Researcher: A phenylalanine stands out on one helix of the target, a CheY-like receiver domain from Hyphomicrobiales, with leucines and acidic side chains nearby. The starting design is an 84-residue minibinder.

Target sequence: MMVQQARILLAENQPLVALDFEFALCDAGYEVLGPVGELTEGLRLAEKTRPDAAVLDVQLADGHVFPLARALMAAGVPIMFVTAHVAEERIWPATFRNCPRLGKPVDPQVFRRTAAAILAARDGGETAGVAVA

Starting binder: MKPRYELELAFDPDDAAARAALDSVAGDVRRVFGHRIQVREEPDAVFFTFDNVTLDWMERLAEALLEKNPQARGRVAIIIRRLN

Modelled complex:
Amino acid sequence: MMVQQARILLAENQPLVALDFEFALCDAGYEVLGPVGELTEGLRLAEKTRPDAAVLDVQLADGHVFPLARALMAAGVPIMFVTAHVAEERIWPATFRNCPRLGKPVDPQVFRRTAAAILAARDGGETAGVAVA
Amino acid sequence: MKPRYELELAFDPDDAAARAALDSVAGDVRRVFGHRIQVREEPDAVFFTFDNVTLDWMERLAEALLEKNPQARGRVAIIIRRLN
Repeated sequence: MMVQQARILLAENQPLVALDFEFALCDAGYEVLGPVGELTEGLRLAEKTRPDAAVLDVQLADGHVFPLARALMAAGVPIMFVTAHVAEERIWPATFRNCPRLGKPVDPQVFRRTAAAILAARDGGETAGVAVA
Repeated sequence: MKPRYELELAFDPDDAAARAALDSVAGDVRRVFGHRIQVREEPDAVFFTFDNVTLDWMERLAEALLEKNPQARGRVAIIIRRLN
């Protein structure tokens, strides 16, 4: 029996970090869409594909990721954030308060569990904002 | 069988600029991938082993390292080998 592979959109502007996250997602059995380093590229990718979830860095090469995050949320795509700025609550729109946020450097086990959790909640409605350190 | 690859960073240890470039490139590898690599050091090279990666991933890693460290061009040789 072939299980259809979940497709994760990855937005991260640092190429080495993007490779590390891509590896972690592929090792967990997911297909990675991207990685993209620019908001503009991410918006195009999100429109042209149907991601099952997204892993988003807040700061991209051409601006903050929030317009992409809003578009994905409007499409019903569960989102997790990875960022160096997890503690800066003042930059976070209230819209995303229930999306998990992971601080860089990210614990690989926490990263993998968080990705699995947002995918599982997509099917059962358990995406309640799990803040993971 | 999951692929294993080795990244070799070879340099002239008697050239101070080459050593500085090596330290910068190797430092980036350790900083980003230290949680998943094994490292072996020799006087004229550093070797990193990556498990469960593809050749394409390794080639993109090498390119990203040189883009971030342009001073390494012509000073650090980056060599990719399949180990299994």

How do they meet?

Modeller: All structures and binding effects here are computed predictions, with no measurements behind them. That phenylalanine, Phe23, lies against the binder's Arg36, Val53 and Trp57. The target's Leu16 and Leu19 meet side chains from the binder's two helices, while its Asp20, Glu22 and Asp27 pair with the binder's Arg36, Arg60 and Asn52, respectively. Each trial alters the binder and is compared with the baseline, the best design so far.

Researcher: Does the A64G variant weaken or strengthen the binder's association with the target?

Modeller: It weakens the predicted association. Ala64, in the binder's second helix, grazes the target's Pro15, Leu16 and Leu19, whereas glycine only brushes Leu16. The binder's Asp28 also loses contact with Leu16. Removing the methyl group probably costs both packing and helix stability.

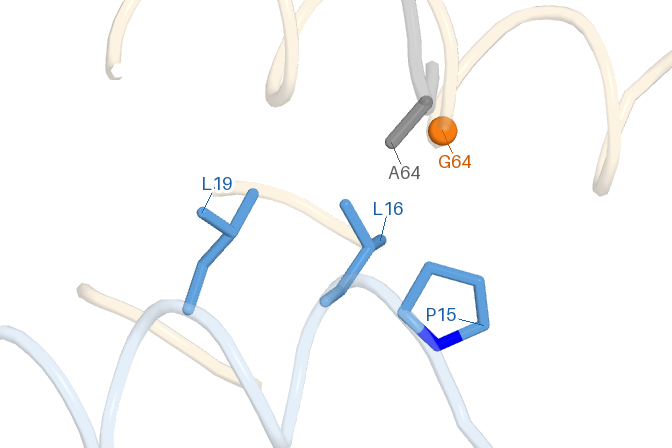
A64G beside Pro15, Leu16 and Leu19, with the old side chain gray, the new one orange and the target's residues blue. The close-ups each come from a single predicted structure, whose polar contacts are dashed; a bond that most other predictions lack is treated as absent in the text.

Researcher: Does K68E improve binding, or is it a liability?

Modeller: It's a predicted liability. Lys68, further along that helix, makes only glancing contact with the target's Leu16, and glutamate rests against Pro15 instead. The contacts don't explain the decline, though added negative charge may be unwelcome near an acidic surface.

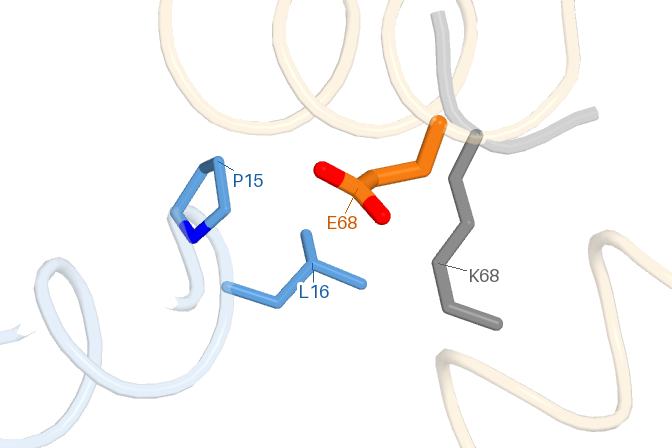
K68E with the target's Pro15 and Leu16.

Researcher: Consider R36Y. Does it raise, lower or preserve binding?

Modeller: It lowers predicted binding sharply. From a binder loop, Arg36 forms a salt bridge with the target's Asp20 and lies against Phe23. With tyrosine, no reliable bound arrangement emerges. A ring could suit Phe23, but it presumably cannot substitute for arginine's charge and flexible reach.

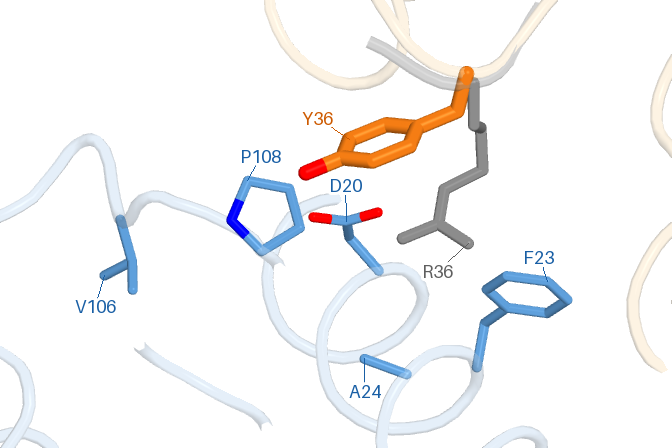
R36Y laid onto the earlier design's pose, near the target's Asp20 and Phe23.

Researcher: I need a binder at least as good as the baseline. Does R60K clear that bar?

Modeller: No, it falls short in the predictions. Arg60, in the second helix, touches the target's Leu19 and forms a salt bridge with Glu22. Lysine keeps the Leu19 contact but loses the bridge. Positive charge alone seems insufficient here.

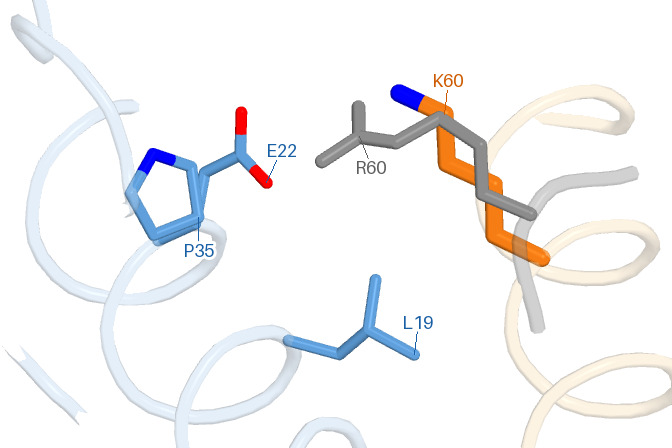
R60K with the target's Leu19, Glu22 and Pro35.

Researcher: Do V32E and L61K together weaken or strengthen the association?

Modeller: They weaken it greatly in the model, leaving the placement uncertain. Val32, in the binder's first helix, sits against the target's Leu16 and Asp20, and Leu61, in the second, against Leu19. Both replacements put charge into nonpolar packing, and glutamate might also repel Asp20, but their effects can't be separated.

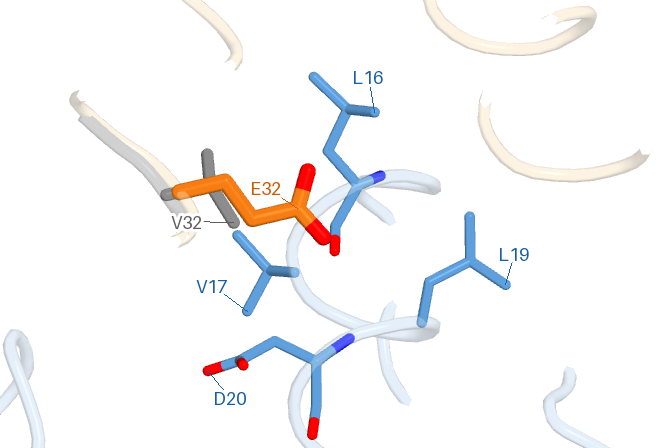
V32E laid onto the earlier design's pose, near the target's Leu16, Val17, Leu19 and Asp20.

Researcher: Does pairing R36Q with A64F improve binding, or is it a liability?

Modeller: It's a severe predicted liability, with no dependable docking. Glutamine lacks the charge behind Arg36's bridge to the target's Asp20, while phenylalanine may crowd the spot where Ala64 skims Pro15, Leu16 and Leu19. Either could be responsible.

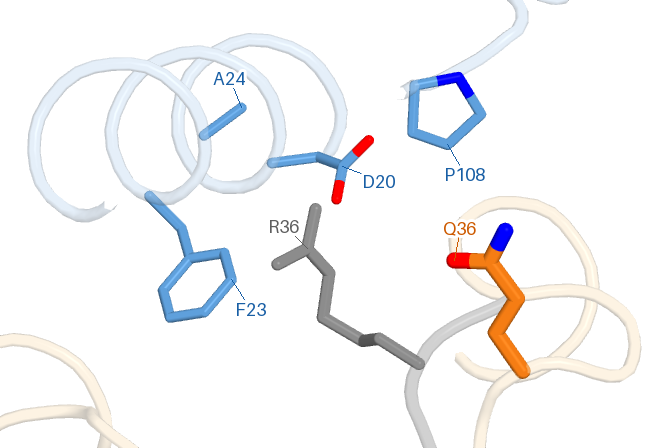
R36Q laid onto the earlier design's pose, near the target's Asp20 and Phe23.

Researcher: Consider F33N. Does it raise, lower or preserve binding?

Modeller: It lowers expected binding drastically. Phe33, in the first helix, presses against the target's Leu19 and Asp20, and the asparagine variant finds no convincing fit. A small polar amide probably cannot replace the ring's broad nonpolar surface.

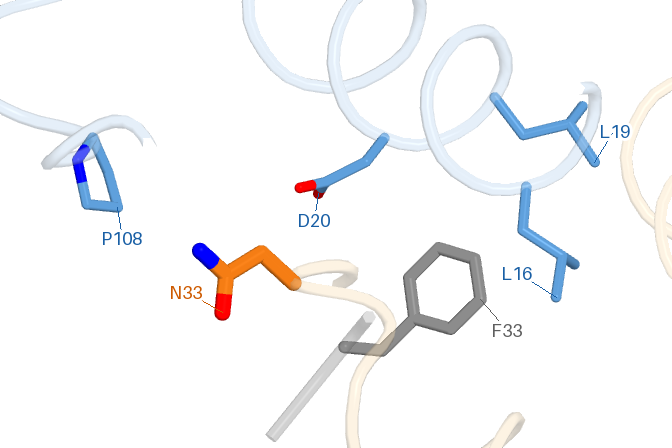
F33N with the target's Leu16, Leu19 and Asp20.

Researcher: Does N52A with A64I at least match the baseline?

Modeller: No, it is predicted to fall far short, and its position on the target is unresolved. Alanine cannot make the hydrogen bond from the binder's Asn52, in a loop, to the target's Asp27. Isoleucine adds branched bulk where Ala64 approaches Leu16 and Leu19. Neither replacement can be blamed alone.

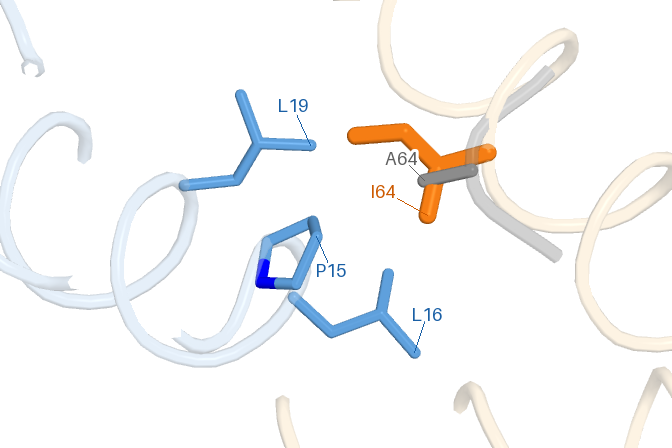
A64I with the target's Pro15, Leu16 and Leu19.

Researcher: Does L61M weaken or strengthen the association?

Modeller: It does neither, as modelled. Leucine's firm contact with the target's Leu19 gives way to light methionine contacts with Leu16 and Leu19, and the binder's Asp28 leaves Leu16. Another hydrophobic side chain of similar size seems tolerable. With no gain, the starting design remains the baseline.

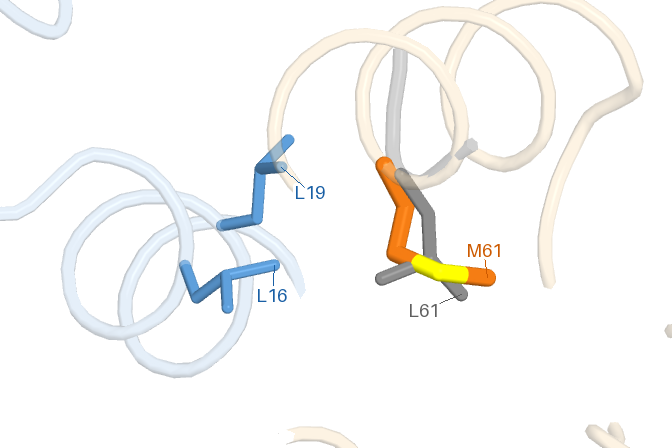
L61M with the target's Leu16 and Leu19.

Researcher: Does E8K with V32Y improve binding, or is it a liability?

Modeller: It improves predicted binding, and both replacements enter the baseline. Where Val32 met the target's Leu16 and Asp20, tyrosine lies over Leu16 and Val17, plausibly covering more nonpolar surface. The gain comes despite the binder's Asn52 losing its hydrogen bond to Asp27. Position 8, in the binder's first strand, has no lasting target contact before or after, but its charge reversal could still contribute, so tyrosine can't take sole credit.

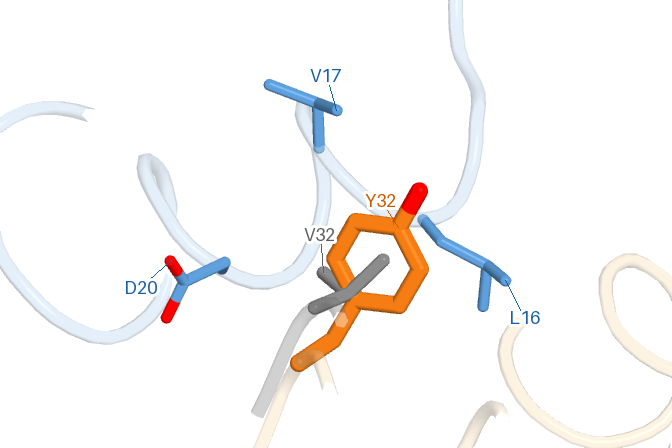
V32Y with the target's Leu16, Val17 and Asp20.

Researcher: Consider R60L with A64G. Does that raise, lower or preserve binding?

Modeller: It lowers computed binding steeply, and no trustworthy complex emerges. Leucine cannot keep Arg60's salt bridge with the target's Glu22. Glycine removes the methyl group of Ala64, which in this baseline nestles against Pro15 and Leu16. The two losses may compound each other.

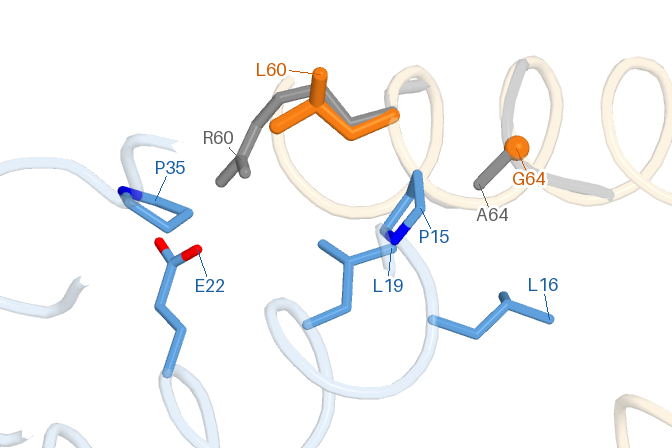
R60L and A64G laid onto the earlier design's pose, near the target's Pro15, Leu16, Leu19 and Glu22.

Researcher: Is L61Q at least as good as the baseline?

Modeller: No, the prediction puts it far below, without a settled binding arrangement. Leu61 rests against the target's Leu19. Since methionine is tolerated here and the similarly sized glutamine is not, the likely problem is burying a polar amide against a leucine.

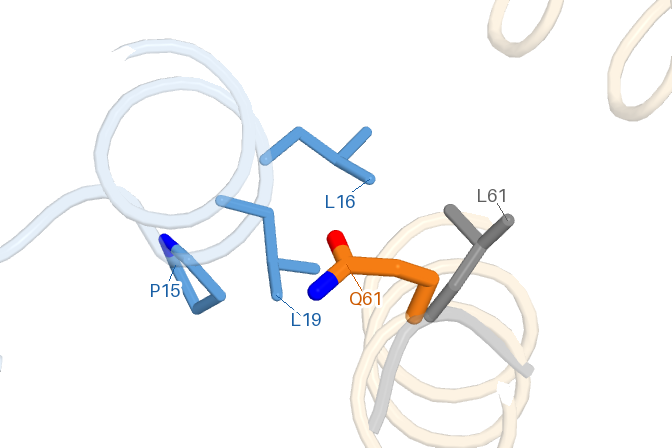
L61Q laid onto the earlier design's pose, near the target's Pro15, Leu16 and Leu19.

Researcher: Does R60Y with A64I weaken or strengthen the association?

Modeller: It weakens the modelled association severely, leaving the docking in doubt. Tyrosine gives up Arg60's charge pairing with the target's Glu22, and isoleucine may be too large for Ala64's place against Pro15 and Leu16. The trial doesn't tell which matters more.

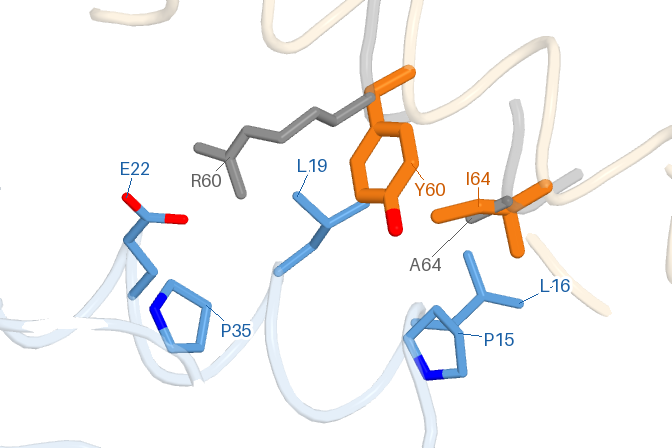
R60Y and A64I with the target's Pro15, Leu16, Leu19 and Glu22.

Researcher: Does F33V with W57I improve binding, or is it a liability?

Modeller: It's a major predicted liability, with no credible placement. Phe33 covers the target's Leu19 and Asp20. Trp57, in the second helix, lies against Leu19 and Phe23 and hydrogen-bonds to the backbone of Leu19. Both replacements are smaller and neither side chain can donate a hydrogen bond, so gaps or lost polar contact could be the cause.

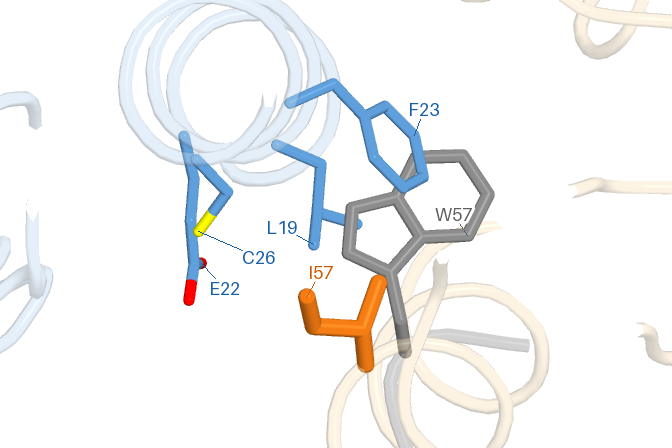
W57I with the target's Leu19, Glu22, Phe23 and Cys26.

Researcher: Consider W57Q. Does it raise, lower or preserve binding?

Modeller: It raises predicted binding greatly and joins the baseline. Glutamine gives up tryptophan's contacts with the target's Leu19, but hydrogen-bonds to Glu22 and lies against both Glu22 and Phe23. Elsewhere on the binder, His35 gains a hydrogen bond to Asp20, Phe50 reaches Phe23, and Asn52 recovers its bond to Asp27, while Asp28 leaves Leu16. The slimmer, polar side chain may let the whole face settle more closely.

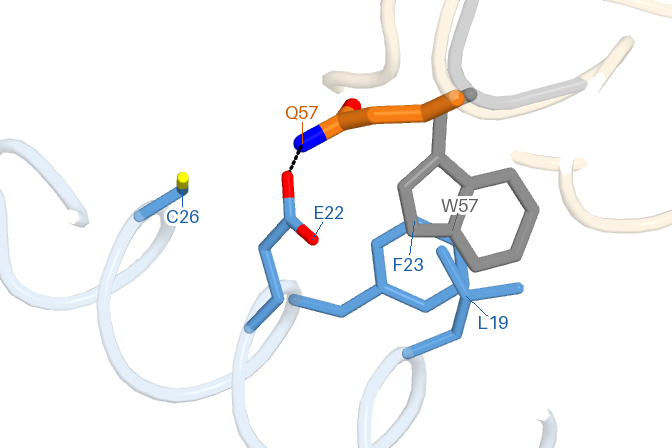
W57Q with the target's Leu19, Glu22, Phe23 and Cys26.

Researcher: Against this baseline, does R60K clear the bar?

Modeller: No, it is expected to fall short. This time lysine keeps both of arginine's interactions, with the target's Leu19 and Glu22, but the binder's Gln57 no longer packs against Glu22. A broken salt bridge therefore can't explain both lysine results. Arginine's broad, flat tip may better organize the neighbouring contacts.

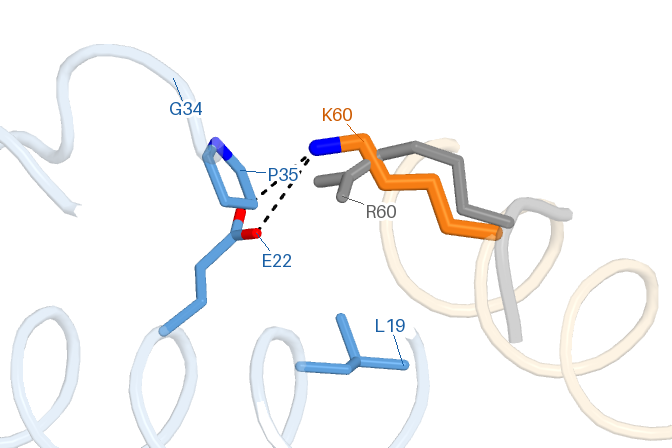
R60K with the target's Leu19, Glu22, Gly34 and Pro35.

Researcher: Does H35K with A64V weaken or strengthen the association?

Modeller: It weakens the predicted association considerably. His35, in a binder loop, hydrogen-bonds to the target's Asp20, whereas lysine touches Pro108 instead. Valine extends Ala64's contact with Leu16 to Pro15 and Leu19, and the binder's Asp28 returns to Leu16. The binder's Arg36 switches its salt bridge from Asp27 to Asp20 and meets Ala24. The added contacts evidently don't make up for the disturbed polar network, though neither replacement is isolated.

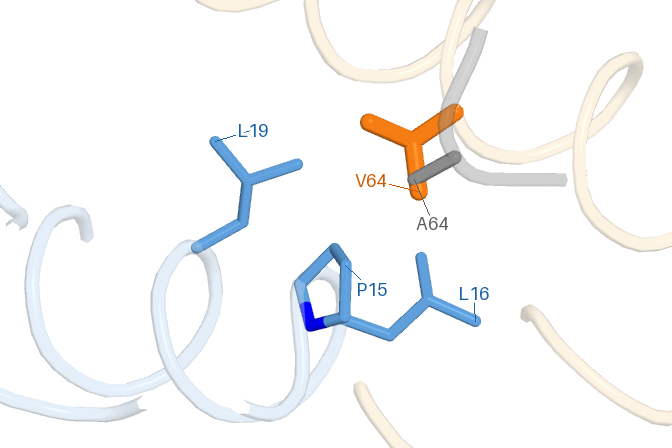
A64V with the target's Pro15, Leu16 and Leu19.

Researcher: Which design is best overall?

Modeller: The one carrying E8K, V32Y and W57Q. It is predicted to bind far better than the starting design, with a confidently modelled interface.

Final binder: MKPRYELKLAFDPDDAAARAALDSVAGDVRRYFGHRIQVREEPDAVFFTFDNVTLDQMERLAEALLEKNPQARGRVAIIIRRLN

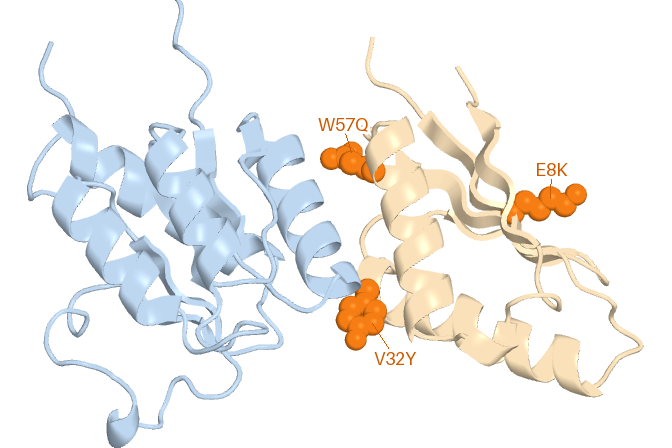
The final complex, with the target pale blue, the binder pale orange and the side chains that differ from the start as orange spheres.

Researcher: What does this target want from a binder?

Modeller: The predictions favor nonpolar cover for the target's Leu16, Val17, Leu19 and Phe23. On the binder, that means a ring at 33, leucine or methionine at 61, and probably tyrosine at 32. Ala64 and Leu65 complete the cover on Leu16, while Phe50 and Val53 flank Phe23.

They also favor well-placed partners for the target's acidic residues: His35 for Asp20, Arg36 and Asn52 for Asp27, and Gln57 and Arg60 for Glu22. Glutamine serves much better than tryptophan at 57, and arginine better than lysine at 60.

They argue against polar side chains at 33 or 61, tyrosine at 36, glycine at 64 and glutamate at 68. Larger side chains at 64 also look risky, although they appear only alongside other replacements.